Designing a nanobody against a SUI1 domain-containing protein

The nanobody covers a mostly helical surface on a SUI1 domain-containing protein from Nosematidae, where isoleucine and leucine lie among polar and charged side chains. The structures and effects described here come from a prediction model, and real binding may differ.

Target sequence: MENGLSEQEIKLIKIKVQHVRNKKITKIENIPSGDCDRVLDILKKKMACGGSKHADGTIQIQGDKTHTDIVNIIKTLVEGCRVEMNGRVS

Starting nanobody: QVQLQESGGGLVQAGGSLRLSCAASGSLSSNYVAGWYRQAPGKQREFVAISDSSFTYYAGSVKGRFTISRDNAKNTVYLQMNSLEPEDTAVYYCNVGDGFDNYWGQGTQVTVSA

Predicted starting complex, target first:
Amino acid sequence: MENGLSEQEIKLIKIKVQHVRNKKITKIENIPSGDCDRVLDILKKKMACGGSKHADGTIQIQGDKTHTDIVNIIKTLVEGCRVEMNGRVS
Amino acid sequence: QVQLQESGGGLVQAGGSLRLSCAASGSLSSNYVAGWYRQAPGKQREFVAISDSSFTYYAGSVKGRFTISRDNAKNTVYLQMNSLEPEDTAVYYCNVGDGFDNYWGQGTQVTVSA
Repeated sequence: MENGLSEQEIKLIKIKVQHVRNKKITKIENIPSGDCDRVLDILKKKMACGGSKHADGTIQIQGDKTHTDIVNIIKTLVEGCRVEMNGRVS
Repeated sequence: QVQLQESGGGLVQAGGSLRLSCAASGSLSSNYVAGWYRQAPGKQREFVAISDSSFTYYAGSVKGRFTISRDNAKNTVYLQMNSLEPEDTAVYYCNVGDGFDNYWGQGTQVTVSA
């Protein structure tokens, strides 16, 4: 379990856009707790937008950021992760 | 397939400077993301800096002293380290994210003596 990694143990980070009233937000789910603060701070600064984290490991940022290099940023910041966005898994 | 090789590490006295290089063999897209990490003995690997083509971000402990940069003609990423302190002693690793791939170098040792 602890050192025999399988595909089921690979972190799958999910990126999706939600509509809230008249706004779009980008949600990033399943970020390991030790990475959340750094990921959030980097995304807010790079994209000049607001954002927050939730206790469940979800980060949300203002706007639809799925047309940016967000996948490359996440994969560089979170070791060994896979990223799902728009039904595609990297 | 991209391979990364760090260089430029060594022994330096506190207050000194070093420039690390991370040379990529193979093709990188124009949209690659590069980062530097470091690991001191007995500690977890820690984030140092990240950049893309127009954005940079630094760990608080190195901000103002370290600068990440790149020379795409040479396929190389740099970390300029100024005002070095003994607490900067570590193996420094570069990391590149490019599309669906993520690459790591083997690391270069930086030792800062008091």

Numbering is sequential along each chain, and residues are the nanobody's unless marked as the target's. Each mutant is made from, and compared with, the best design so far, called the baseline.

Ile50 in CDR2 rests against target Thr76 and Leu77. True or false: Ile50→Val strengthens predicted binding?

Result: False; predicted binding gets weaker. Valine reaches only target Leu77, suggesting that the extra carbon of isoleucine fills useful space.

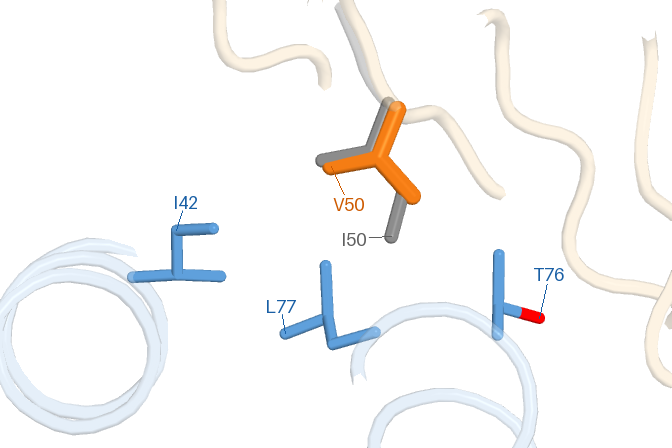
Ile50→Val is shown with the old side chain gray, the new one orange, and target Ile42, Thr76 and Leu77 blue. Throughout, dashed lines are the polar contacts of just the one model drawn; the text follows the consensus of the predictions, so the two can differ.

Asp98 in CDR3 grazes target Asn72. Which better describes Asp98→Ser: a stronger predicted binder than the baseline, or a weaker one?

Result: A stronger predicted binder, and the new baseline. Serine also grazes target Asn72, whose backbone hydrogen bonding shifts from nanobody Asn31 and Gly99 to Phe100. The benefit may come from the loop resettling.

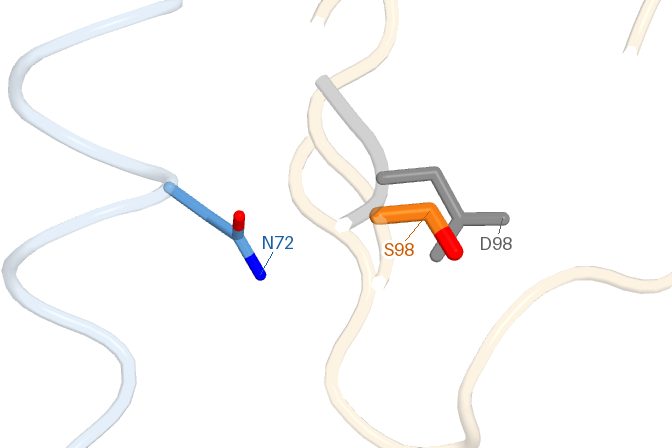
Asp98→Ser appears beside target Asn72.

In CDR2, Ile50 meets target Thr76 and Leu77, and Phe55 covers target Ile42, Lys45 and Lys46. In CDR3, Ser98 and Asp101 skim target Asn72, with Asp101 also near target Lys75. Can Ile50→Thr + Phe55→Trp + Ser98→His + Asp101→Leu be regarded as beneficial?

Result: No, it is predicted to be highly detrimental. No reliable binding arrangement emerges. Disturbed hydrophobic packing in CDR2 is one possible cause.

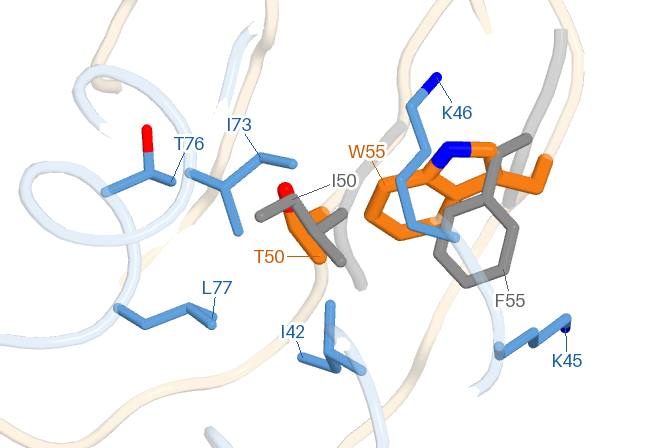
Phe55→Trp + Ile50→Thr appears with target Ile42, Lys46, Thr76 and Leu77.

Phe55 lies on target Ile42, Lys45 and Lys46, while Asp101 brushes target Asn72 and Lys75. True or false: Phe55→Leu + Asp101→Glu strengthens modelled binding?

Result: False; modelled binding gets much weaker. Leucine keeps only target Lys46, glutamate finds no steady partner, and Phe100 loses its hydrogen bond. Asp52 and Ser54 gain contacts with target Lys46, but these probably cannot replace the broad aromatic ring.

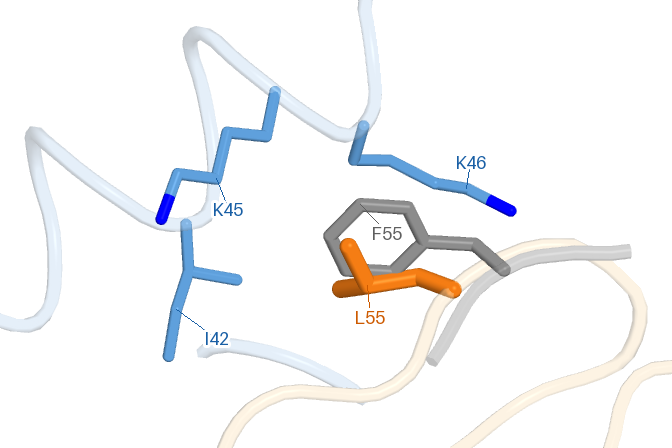
Phe55→Leu appears with target Ile42, Lys45 and Lys46.

Asn31 in CDR1 grazes target Asp69, and Phe55 covers the patch around target Ile42. In CDR3, Gly97 skims target Asn72 and Thr76, and Asn102 leans on target Lys75. Is Asn31→Asp + Phe55→Leu + Gly97→Leu + Asn102→Asp predicted to bind more strongly or more weakly?

Result: Far more weakly, by prediction. The nanobody cannot be placed with confidence, so contacts offer no explanation, though the Phe55 ring is again missing.

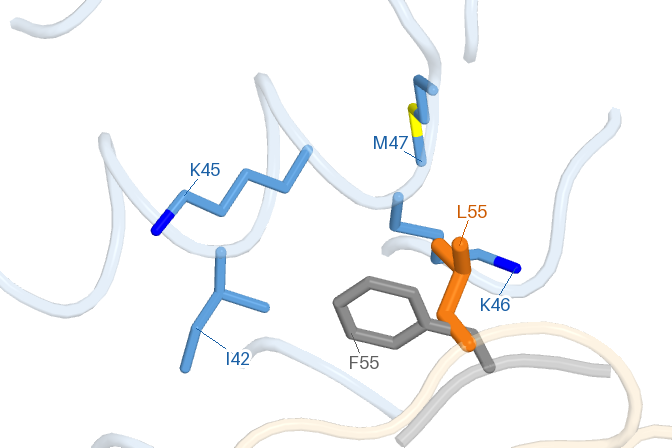
Phe55→Leu is laid onto the earlier design's pose, beside target Ile42, Lys45, Lys46 and Met47.

In CDR3, Asn95 touches target Thr76 and Asn102 touches target Lys75. Can Asn95→His + Asn102→Gln be expected to help engage the target?

Result: No, it is computed to be detrimental. Both contacts persist, and glutamine adds a hydrogen bond to the target Lys75 backbone. However, Phe100 loses its packing with target Val71 and its bond to target Asn72, so the larger residues may displace the loop.

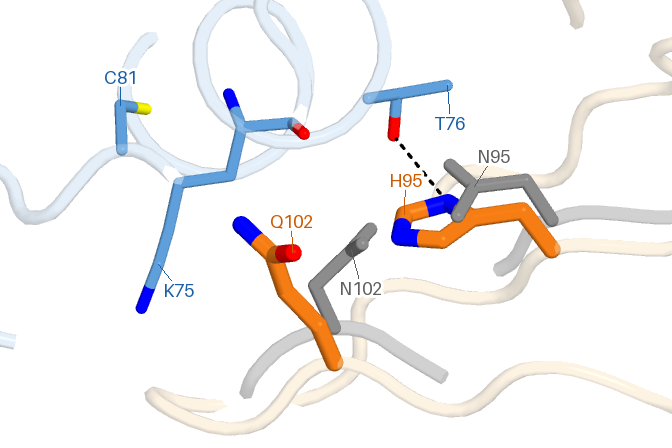
Asn95→His + Asn102→Gln appears with target Lys75, Thr76 and Cys81.

Gly97 lightly touches target Asn72 and Thr76. Phe100, also in CDR3, rests on target Val71 and Ser90 and hydrogen-bonds through its backbone to target Asn72. True or false: Gly97→Ala + Phe100→Gly strengthens predicted binding?

Result: True, predicted binding improves, and this becomes the baseline. Alanine settles against target Asn72, while Gly100 makes only glancing contacts. The added methyl group may improve the fit, or glycine may relax the loop; their effects cannot be separated.

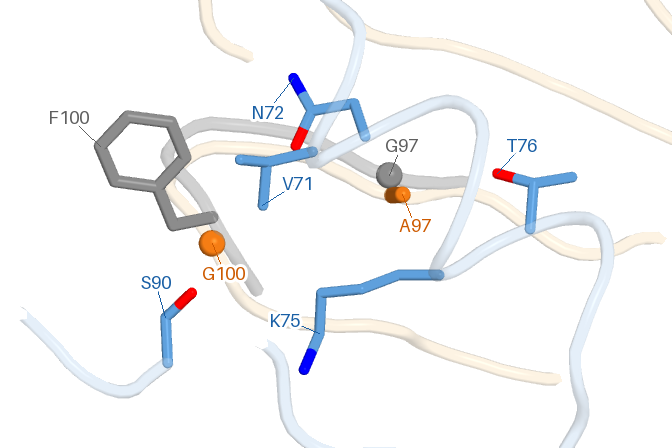
Gly97→Ala + Phe100→Gly appears with target Val71, Asn72, Thr76 and Ser90.

Phe55 and its CDR2 neighbor Tyr57 share target Ile42 and Lys45, and the tyrosine hydrogen-bonds to target Asp41. Ala97 sits against target Asn72, which Gly99 grazes. Is Phe55→Trp + Tyr57→Leu + Ala97→Thr + Gly99→Asp a stronger or a weaker predicted binder?

Result: A weaker predicted binder. Tryptophan loses target Lys45, leucine loses target Asp41, and CDR1 loses packing with target Asp69. Asp99 stays peripheral. Threonine gains hydrogen bonds to target Thr76, apparently too little to compensate.

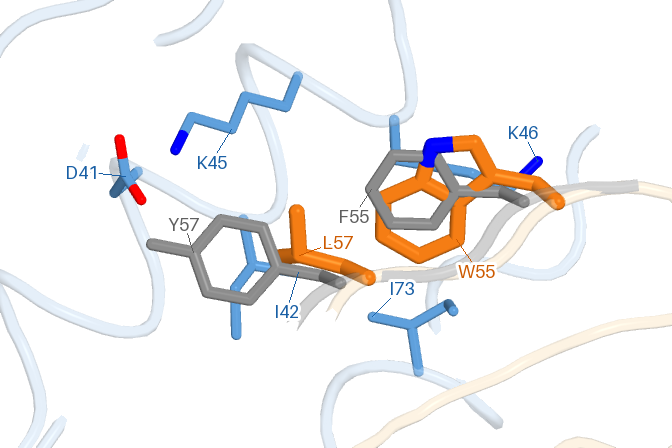
Phe55→Trp + Tyr57→Leu appears with target Asp41, Ile42, Lys45 and Lys46.

Asp52 in CDR2 forms a salt bridge with target Lys46 but lies against the like-charged target Asp69. Can Asp52→Met be regarded as beneficial?

Result: No, predicted binding falls sharply. Methionine touches target Lys46 and Ile73, but the salt bridge disappears, as does the packing of Val33 with target Asp69. Pairing with the lysine seems to matter more than relieving the repulsion.

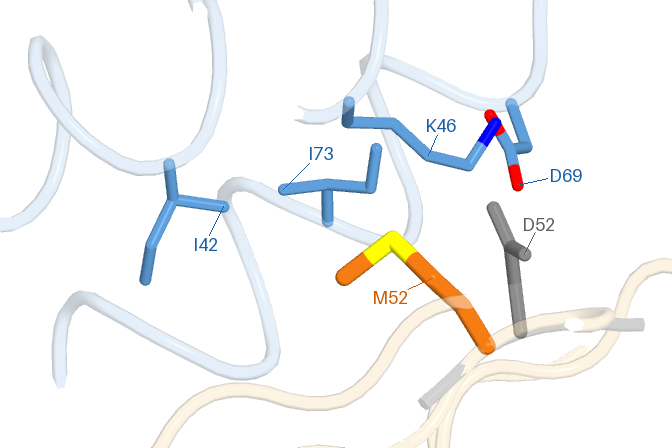
Asp52→Met appears with target Lys46, Asp69 and Ile73.

Ser54 in CDR2 has no steady partner, Ser98 and Gly99 skim target Asn72, and Asn102 meets target Lys75. True or false: Ser54→Thr + Ser98→Asp + Gly99→Asn + Asn102→Pro strengthens computed binding?

Result: True, computed binding improves, giving a new baseline with Asp98 restored and still peripheral. Thr54 hydrogen-bonds to target Lys46, the Asn99 backbone to target Asn72, and Asn95 to the target Thr76 backbone. Pro102 and Ala97 rest on target Lys75. The added bonds and a loop stiffened by proline may both contribute.

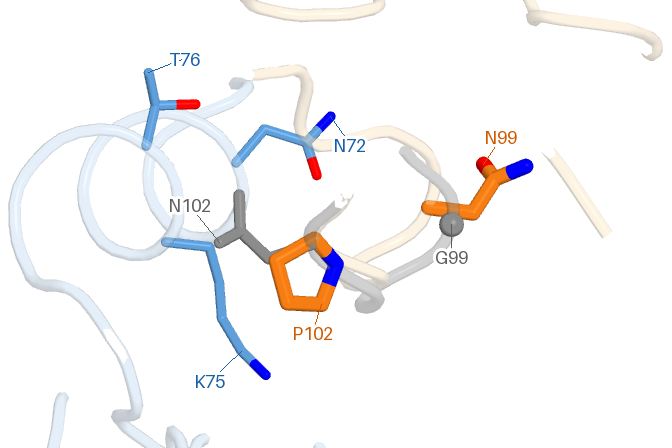
Gly99→Asn + Asn102→Pro appears with target Asn72, Lys75 and Thr76.

Tyr57 hydrogen-bonds to target Asp41 and covers target Ile42 and Lys45, while the Asn99 backbone bonds to target Asn72. Which better describes Tyr57→Asp + Asn99→Gln: a stronger predicted binder, or a weaker one?

Result: Neither; it is predicted to bind about equally. Gln99 keeps the backbone bond. Asp57 forms a salt bridge with target Lys45, which may offset the lost ring and repulsion from target Asp41.

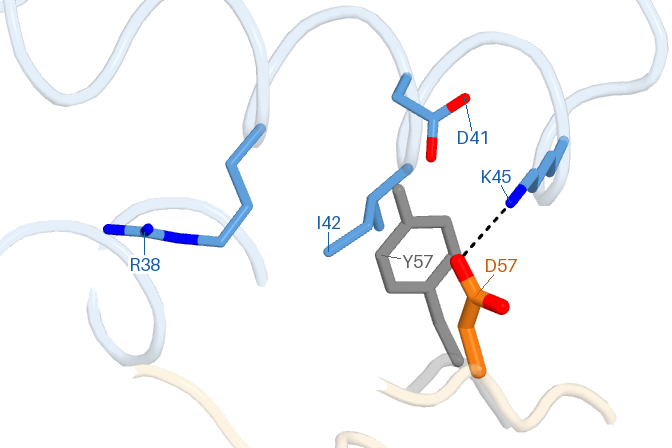
Tyr57→Asp appears with target Arg38, Asp41, Ile42 and Lys45.

Tyr57 spans target Asp41, Ile42 and Lys45, and Pro102 touches target Lys75. Can Tyr57→Glu + Pro102→Leu be considered beneficial?

Result: No, it is predicted to be inconsequential. Glutamate pairs with target Lys45 while lying near the like-charged target Asp41. Leucine reaches target Lys75 and Thr76, but Ile50, Ala97 and Trp104 lose some packing. Gains and losses seem to cancel.

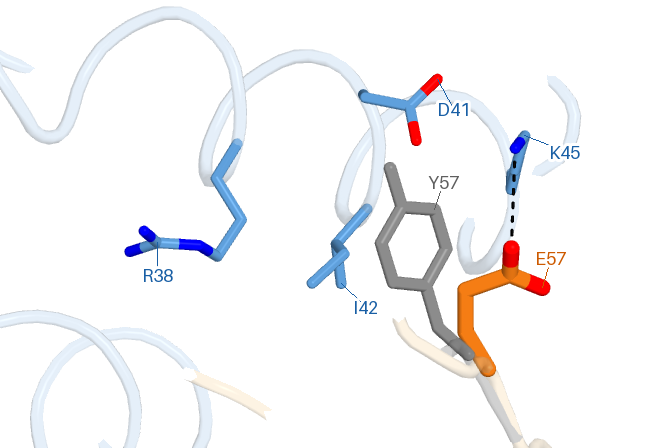
Tyr57→Glu appears with target Arg38, Asp41, Ile42 and Lys45.

Asp52 pairs with target Lys46 beside the patch Phe55 covers, Asp98 brushes target Asn72, and Pro102 meets target Lys75. True or false: Asp52→Gly + Phe55→Glu + Asp98→Asn + Pro102→Gln strengthens predicted binding?

Result: False; predicted binding gets much weaker. The modelled complex is too uncertain to read contacts from, but removing both the Asp52 charge and the Phe55 ring is a plausible cause.

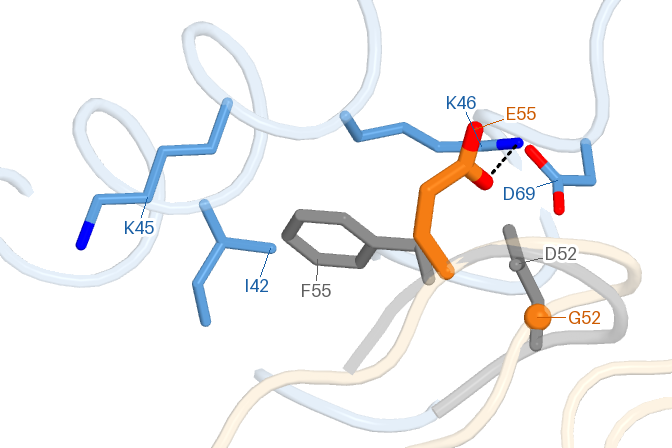
Asp52→Gly + Phe55→Glu appears with target Ile42, Lys45, Lys46 and Asp69.

Asp52 and Phe55 both contact target Lys46, with the ring extending over target Ile42 and Lys45. Is Asp52→Val + Phe55→Glu expected to be a stronger binder or a weaker one?

Result: A much weaker one, as modelled. Valine touches target Lys46 and Ile73 without a salt bridge, glutamate scarcely reaches that lysine, and Tyr57 loses target Asp41. An acid at position 55 apparently replaces neither the ring nor the charge at 52.

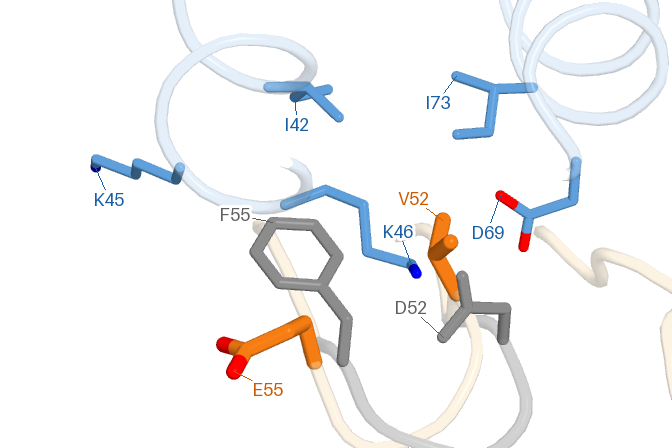
Asp52→Val + Phe55→Glu appears with target Ile42, Lys45, Lys46 and Ile73.

Ala34 in CDR1 grazes target Thr76, whose backbone bonds to Asn95. Target Asn72 and Lys75 touch Ala97 and hydrogen-bond to the Gly100 backbone. Can Ala34→Gly + Asn95→Thr + Ala97→Pro + Gly100→Asp be regarded as beneficial?

Result: No, it is predicted to be very detrimental. No dependable placement is found. Adding proline and removing glycine restrict the CDR3 backbone, which might prevent it from fitting.

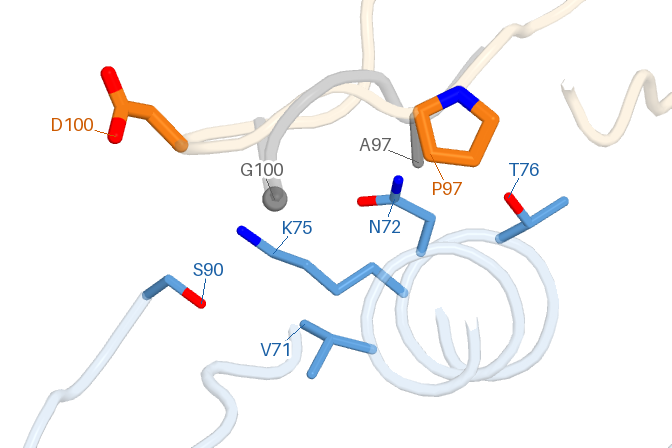
Ala97→Pro + Gly100→Asp appears with target Asn72, Lys75 and Thr76.

Asp52 pairs with target Lys46, Ala97 and Gly100 engage target Asn72 and Lys75, and Asp98 skims that asparagine. True or false: Asp52→Thr + Ala97→Leu + Asp98→Ser + Gly100→Thr strengthens modelled binding?

Result: False; modelled binding gets far weaker. Leu97 and Thr100 add packing, and Ser98 has no steady contact. Thr52 touches target Lys46 and Ile73 but forms no salt bridge, Val33 loses target Asp69 and Ile73, and Asn95 loses its hydrogen bond. The missing charge probably contributes, as with methionine at 52.

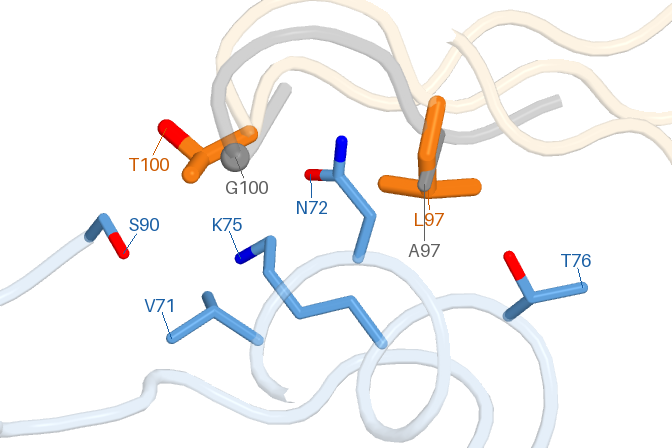
Ala97→Leu + Gly100→Thr appears with target Val71, Asn72, Lys75, Thr76 and Ser90.

The best design differs from the start by Ser54→Thr + Gly97→Ala + Gly99→Asn + Phe100→Gly + Asn102→Pro. It is predicted to bind far better, with a confidently modelled interface.

Final nanobody: QVQLQESGGGLVQAGGSLRLSCAASGSLSSNYVAGWYRQAPGKQREFVAISDSTFTYYAGSVKGRFTISRDNAKNTVYLQMNSLEPEDTAVYYCNVADNGDPYWGQGTQVTVSA

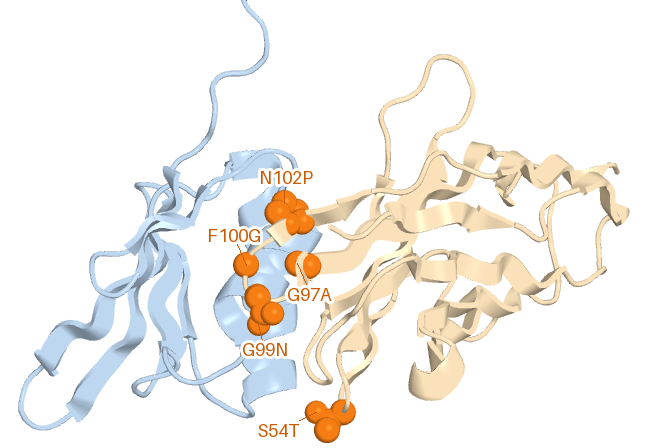
The final complex shows the target in pale blue, the nanobody in pale orange, and side chains that differ from the start as orange spheres.

In CDR2, the predictions favor isoleucine over the shorter valine at 50, aspartate at 52 to pair with target Lys46, and phenylalanine at 55 over target Ile42 and the nearby lysines. Single substitutions support the first two, whereas Phe55 is only changed alongside other residues. Thr54 offers a further hydrogen bond, and position 57 appears to accept either tyrosine or an acid facing target Lys45. The framework contacts, Tyr37, Arg45, Phe47 and Trp104, remain untested.

In CDR3, the predictions favor Asn95, small residues at 97 and 100, and backbone hydrogen bonds to target Asn72 and Lys75, with proline or possibly leucine at 102. They argue against removing the Asp52 charge, replacing Phe55, or adding bulk to CDR3 at the expense of its existing hydrogen bonds.